The starting design was a 93-residue minibinder that laid two helices across a mostly helical surface of the bacterial ribonuclease VapC. All structures and binding effects described here were predicted by computation; none was measured in the laboratory.

Target sequence: MNVVDSSAWLEYFADGPNAGDFAEAIQDADNLVVPSITLFEVFKRIRVQRDSEIALRAVSQMRRGTVVDLDADLAIAAADLSADLRLALADSVILATAQAHDATVWTQDSDFEGLEKVEYRVHRA

Starting binder sequence: NNMSAKEKRKAAIKFEMGIVQYQKNFLGSVQNSVDKVLSKTVPSLAKEAKASGDKEFIKRVKLVKKAFEEMMAEIKADMAELNAEYDELEAQL

Here is the predicted structure of the unmutated complex.
Amino acid sequence: MNVVDSSAWLEYFADGPNAGDFAEAIQDADNLVVPSITLFEVFKRIRVQRDSEIALRAVSQMRRGTVVDLDADLAIAAADLSADLRLALADSVILATAQAHDATVWTQDSDFEGLEKVEYRVHRA
Amino acid sequence: NNMSAKEKRKAAIKFEMGIVQYQKNFLGSVQNSVDKVLSKTVPSLAKEAKASGDKEFIKRVKLVKKAFEEMMAEIKADMAELNAEYDELEAQL
Repeated sequence: MNVVDSSAWLEYFADGPNAGDFAEAIQDADNLVVPSITLFEVFKRIRVQRDSEIALRAVSQMRRGTVVDLDADLAIAAADLSADLRLALADSVILATAQAHDATVWTQDSDFEGLEKVEYRVHRA
Repeated sequence: NNMSAKEKRKAAIKFEMGIVQYQKNFLGSVQNSVDKVLSKTVPSLAKEAKASGDKEFIKRVKLVKKAFEEMMAEIKADMAELNAEYDELEAQL
């Protein structure tokens, strides 16, 4: 099971230096879990940086995974992770969702570096 | 391709309004989830923590409340931007 955060999705869609590393998790749709906040963040970012049609296509591809909404159990777990790990709440929601599904987090956001079950890649320009 | 230039312009504006409405609906769903945390989950945990007398539990519930209040404020700001964008597009029709 895999969770891809917004940074890794954006790298994948931009075909950036790390896109190949994230492609393995993204293309395995049967094992892909998508926190709903990630859909919003990626859609917003691509719409602003590119255009609305490209943003729709990106979200359509993301929806090939299993979309998971924020519920009370995830919110409690995310708040605990945020306090314990000093993570921003949005990042903690992603991590909590991944832990609830026994999933690996794929990211190039250094806030995740060194955490258990995280595949971190250094962002290159 | 029988549409006039004016009709094509209005269609493009309506397409973008549909995109903005899609974002508003999605953000609204996230907002509803966060609102349930703040209106139901946090008060329930606060009552349980107070009854327990566990000072660390009480402190943790306060941190959860503050974190989700901040997230809600960010969501509301984003929603206000989307509402303004929708209105600006509608005014161009």

On binder helix 1, F15, I19, Y22, Q23, F26 and L27 covered a hydrophobic patch around target L39, F40, F43 and L56, while S33, V37, T41 and L45 continued along target L70, A72, A75 and I76. Helix 2 placed V64, F68 and M71 against a surface that included target A75, A79 and L89. Salt bridges joined binder E16 and E85 to target R47, binder D78 to target K44, and binder R60 to target D80 and D84. All mutations were in the binder, and each design was compared with the parent sequence, meaning the best one up to that point.

L27M ranked lower than the starting design, which remained the parent sequence. The leucine had rested against target F40, whereas the methionine could not be placed reliably. A more flexible side chain may have settled less well on the ring, but the contacts gave no firm explanation.

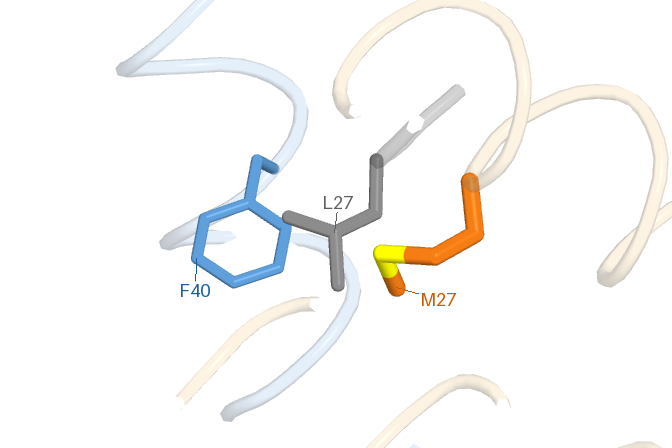
L27M beside target F40, with the old side chain in gray, the new one in orange and the target in blue. In every panel, a dashed line is a polar contact in that particular model; the text goes by what most predictions agree on, which may be fewer bonds.

F26L/V30L was a far better predicted binder and became the parent sequence. F26 had lain against target S36, L39 and F40, and the smaller leucine sat against F40 and F43. V30 had made no consistent contact, but the longer leucine reached target I37. Together the leucines probably fitted this hydrophobic surface more closely, though neither could be credited alone.

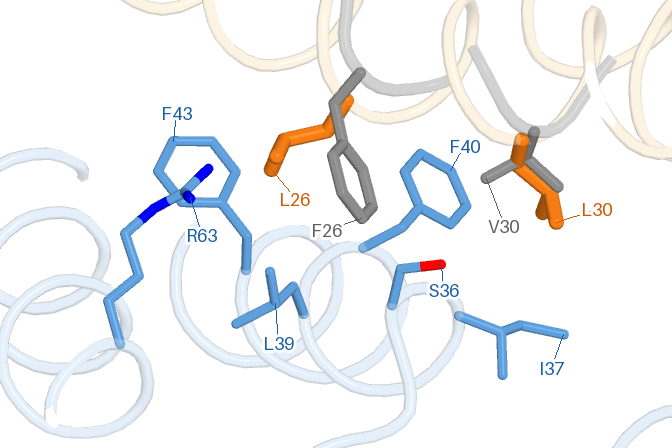
F26L/V30L with target S36, I37, L39, F40, F43 and R63.

I19A was computed to be strongly favorable and was carried forward. The isoleucine had pressed against target F43, R47, S52 and L56, while alanine only grazed F43, R47 and S52. Elsewhere, binder Q23 gained contact with target F40 and K44, and binder M71 with target A90. This suggested that the bulky, branched side chain had propped the interface apart, and that trimming it let other residues settle in.

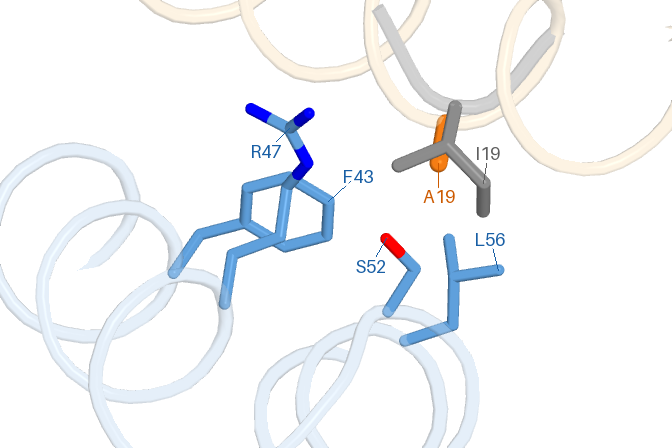
I19A with target F43, R47, S52 and L56.

F15Y/L27I was a poorer predicted binder and was dropped. In the parent sequence F15 touched target S52, E53 and L56, but tyrosine kept only E53. Isoleucine at binder position 27 still met target F40. The added hydroxyl may have drawn the ring away from the nonpolar target L56, although the different branching of isoleucine could also have contributed.

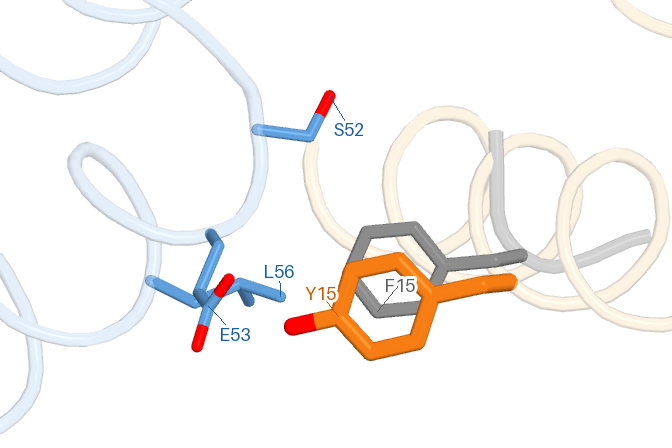
F15Y with target S52, E53 and L56.

E16P/M71V ranked far lower, leaving the parent sequence unchanged. Proline gave up the glutamate's salt bridge to target R47 and hydrogen bond to target S52, which it merely brushed, while binder A19 gained contact with that serine. Valine kept the methionine's contact with target L89 but missed A90. Proline lacks the backbone NH used in helical hydrogen bonding, so a disturbed helix 1 was one plausible cause, and the shorter reach of valine another.

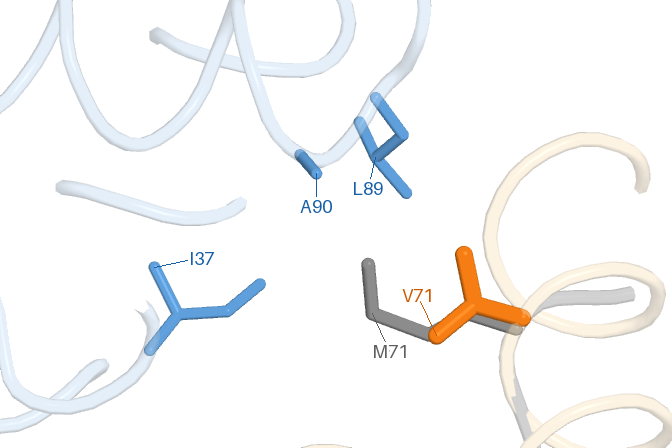
M71V with target I37, L89 and A90.

Y22E was predicted to be harmless, but offered no gain and was not kept. The tyrosine had covered target F43, L56 and V59 and hydrogen-bonded to R63. Glutamate stayed against target F43 and L56 and formed a salt bridge with R63, which may have made up for the missing ring.

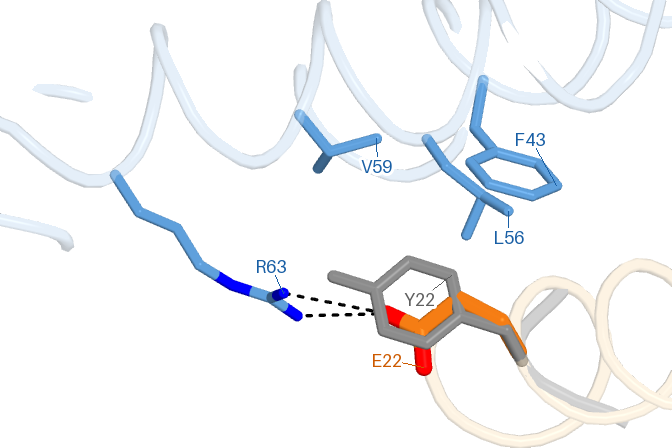
Y22E with target F43, L56, V59 and R63.

L26W was computed to be strongly unfavorable and was discarded. In the parent sequence the leucine nestled among target L39, F40 and F43; tryptophan left both phenylalanines and lay against S36, L39 and V67. The hydrogen bonds from binder Y22 to target R63 and from binder Q23 to target R47 disappeared, as did the contact of binder L30 with target I37. The indole was probably too large for the site and displaced its neighbors.

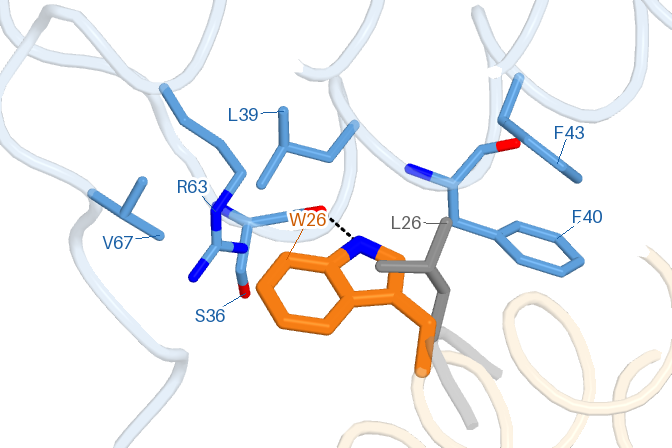
L26W with target S36, L39, F40, F43, R63 and V67.

With Y22D, the design ranked lower and was set aside. Aspartate still touched target F43 and L56, but lost the tyrosine's contacts with V59 and R63, and binder M71 came away from target A90. Since glutamate had been tolerated here, the likely problem was length: aspartate, one methylene shorter, appeared unable to reach the arginine.

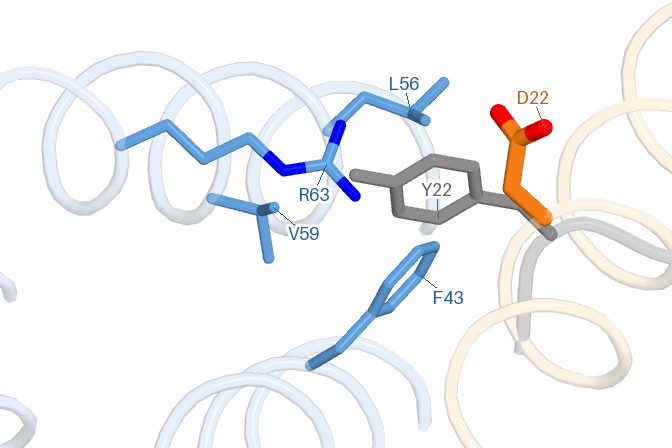
Y22D with target F43, L56, V59 and R63.

L26H/E85D was a much poorer predicted binder and was not retained. Histidine held on to target L39 but lost F40 and F43, whereas aspartate preserved the salt bridge from binder position 85 to target R47. Binder D78 gained contact with target F40, but binder Q23, L30 and M71 lost their links to target R47, I37 and A90, respectively. A polar ring in a hydrophobic site seemed the likelier cause, although the mutations were not tested separately.

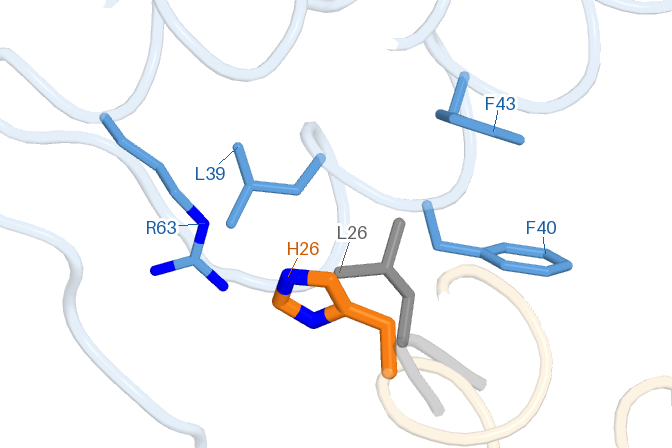
L26H with target L39, F40, F43 and R63.

E16S/L27I was predicted to be very harmful, so the parent sequence stood. Serine lost the glutamate's salt bridge to target R47 and only skimmed target S52, which binder A19 now contacted. Isoleucine, like the leucine before it, lay against target F40. Both new residues favor helices less than those they replaced, and L27I had already appeared in a poorer design, but the size of the drop could not be assigned to either.

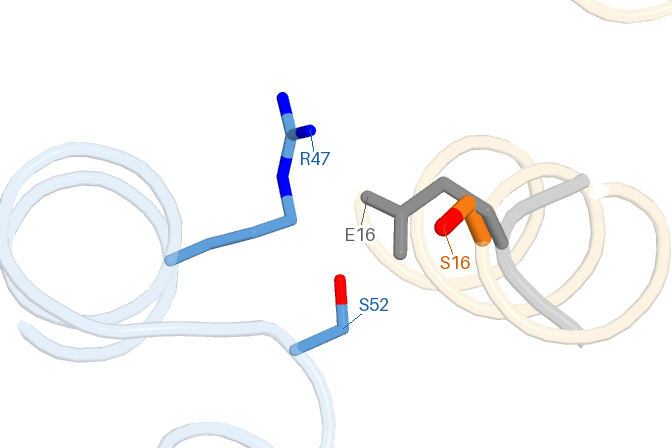
E16S with target R47 and S52.

Q23E/V64M ranked higher and became the new parent sequence. Glutamate kept the glutamine's contacts with target F40, F43 and K44, and turned its hydrogen bond with R47 into a salt bridge. On helix 2, valine had reached only target A79, while methionine spread over A75, I76 and A79. The gain could have come from matching the target's positive charge, from covering more nonpolar surface, or from both.

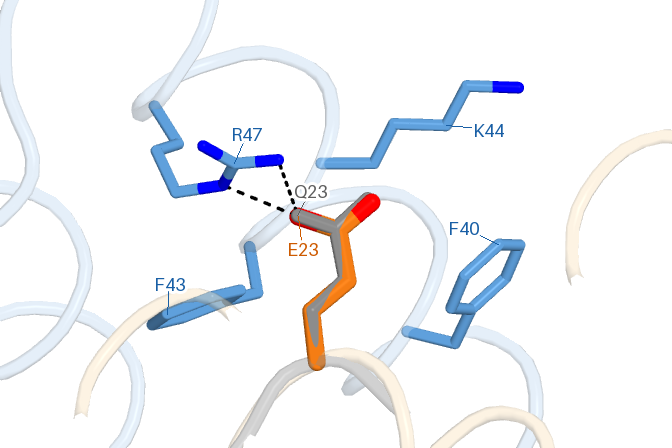
Q23E with target F40, F43, K44 and R47.

L45Y/E85W ranked about level with the parent sequence and was not adopted. Tyrosine took over the leucine's contact with target I76. Tryptophan made only glancing contact with target R47, which lost its salt bridges to binder positions 85 and 16. Binder E23 gained packing against that arginine, perhaps compensating for them.

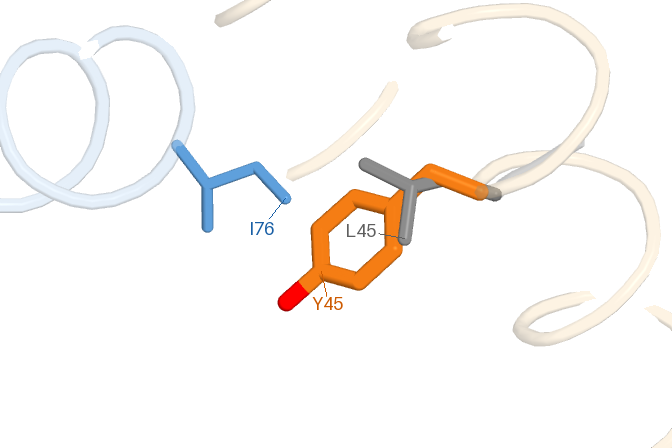
L45Y with target I76.

S33N was computed to be neutral and was left out. The serine had both touched target L70 and hydrogen-bonded to its backbone in a loop. Asparagine kept the contact without the bond, suggesting that this hydrogen bond contributed little.

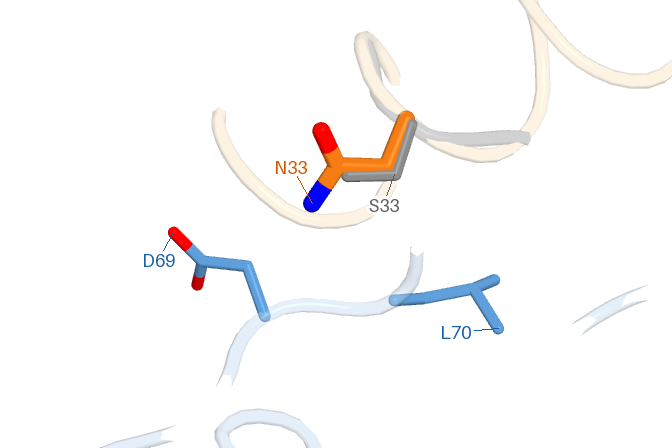
S33N with target D69 and L70.

V20R/S33N made little predicted difference, and the parent sequence stayed. Asparagine again touched target L70 without the backbone hydrogen bond. V20 had scarcely reached target R47, but arginine lay against it, bringing like charges together. Binder E16 lost its salt bridge to target R47, and binder D78 gained contact with target F40. The added packing may have offset the less favorable electrostatics.

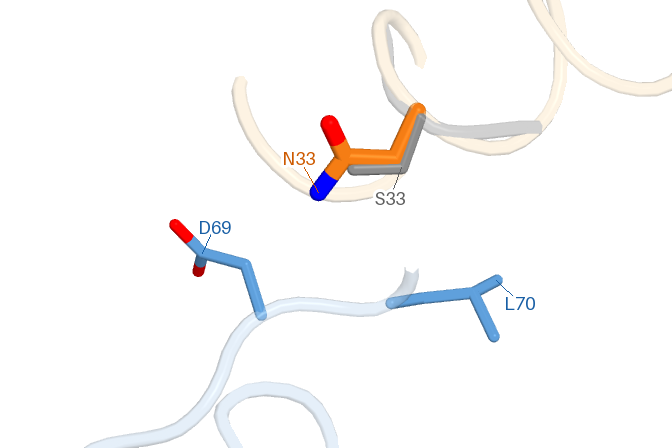
S33N, from V20R/S33N, with target D69 and L70.

A67W was neither a better nor a poorer predicted binder, and was not carried forward. The alanine on helix 2 had touched only target L89, while tryptophan also reached A79, S82 and A83. There was evidently room for a large ring, but the contacts did not explain why the extra coverage brought no benefit.

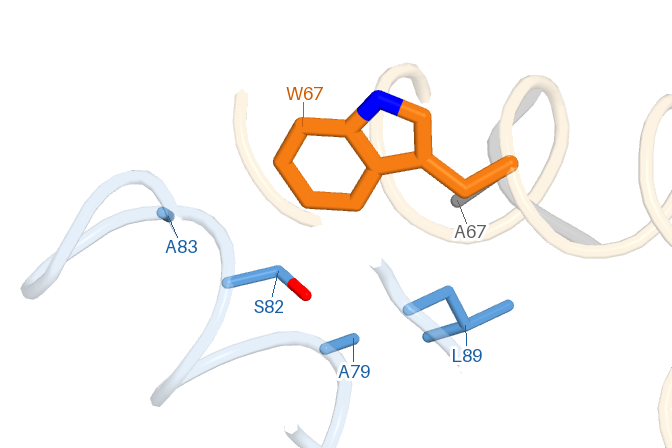
A67W with target A79, S82, A83 and L89.

E16Y was predicted to be harmless, though it did not displace the parent sequence. Tyrosine made only faint contact with target S52, giving up both the hydrogen bond to it and the salt bridge to R47. Those interactions therefore seemed dispensable, at least with binder E23 and E85 available to pair with the arginine.

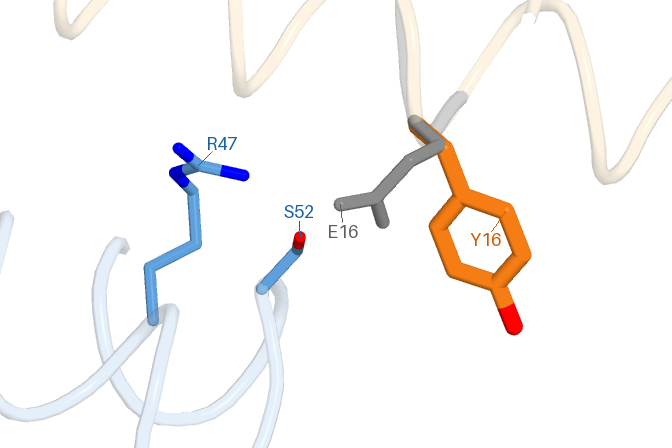
E16Y with target R47 and S52.

For R60E/L63D the ranking hardly moved, and neither mutation was kept. Glutamate replaced the arginine's salt bridges to target D80 and D84 with a like charge near D80. Binder position 63 lost its marginal contact with target A83, and binder A67 came off target L89. The contacts alone would have suggested a penalty; solvent may have screened the charges at this end of the interface.

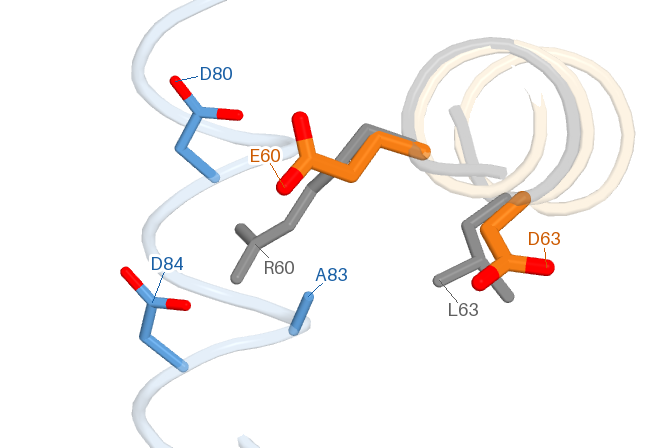
R60E/L63D with target D80, A83 and D84.

E16D/D78N was computed to be roughly neutral, leaving the parent sequence in place. The shorter aspartate kept the hydrogen bond to target S52 but not the salt bridge to R47, and binder A19 gained contact with the same serine. Asparagine exchanged a salt bridge to target K44 for a hydrogen bond. A polar contact appeared sufficient at both sites.

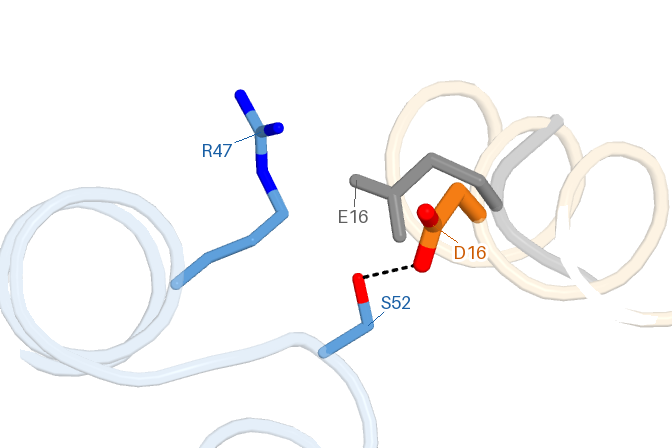
E16D with target R47 and S52.

The best design overall was I19A/Q23E/F26L/V30L/V64M. It was a far better predicted binder than the starting design, and its interface was modelled with confidence.

Final binder sequence: NNMSAKEKRKAAIKFEMGAVQYEKNLLGSLQNSVDKVLSKTVPSLAKEAKASGDKEFIKRVKLMKKAFEEMMAEIKADMAELNAEYDELEAQL

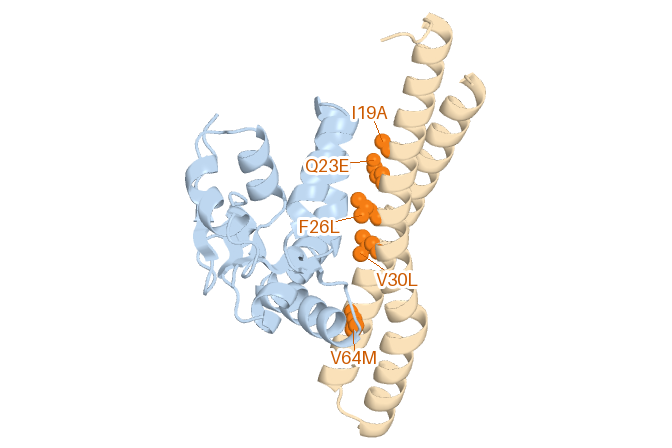
The whole final complex, with the target in pale blue, the binder in pale orange and the side chains that differ from the start as orange spheres.

Against this target, the predictions favored hydrophobic side chains sized to fit the patch formed by target I37, L39, F40 and F43. The largest gains came with the pair of leucines at binder positions 26 and 30 and with a small alanine at 19. Around them, the favored binder kept F15 against target L56, L27 against target F40, and M71 against target L89 and A90. Binder position 22 did best with a side chain long enough to bond to target R63, either tyrosine or glutamate. A further gain came from combining glutamate at binder position 23, facing target R47, with methionine at 64, covering target A75, I76 and A79.

The predictions disfavored tryptophan at binder position 26, the bulk of isoleucine at 19, aspartate at 22 and methionine at 27. They also disfavored the combinations F15Y/L27I, E16P/M71V, L26H/E85D and E16S/L27I. Some designs gave up the salt bridges at binder positions 16, 60, 78 or 85, or the hydrogen bond at 33, at little predicted cost, and designs with larger rings at 45 or 67 gained nothing. Overall, the predictions rewarded a close fit on the central hydrophobic patch more than added bulk or charge pairs farther from it.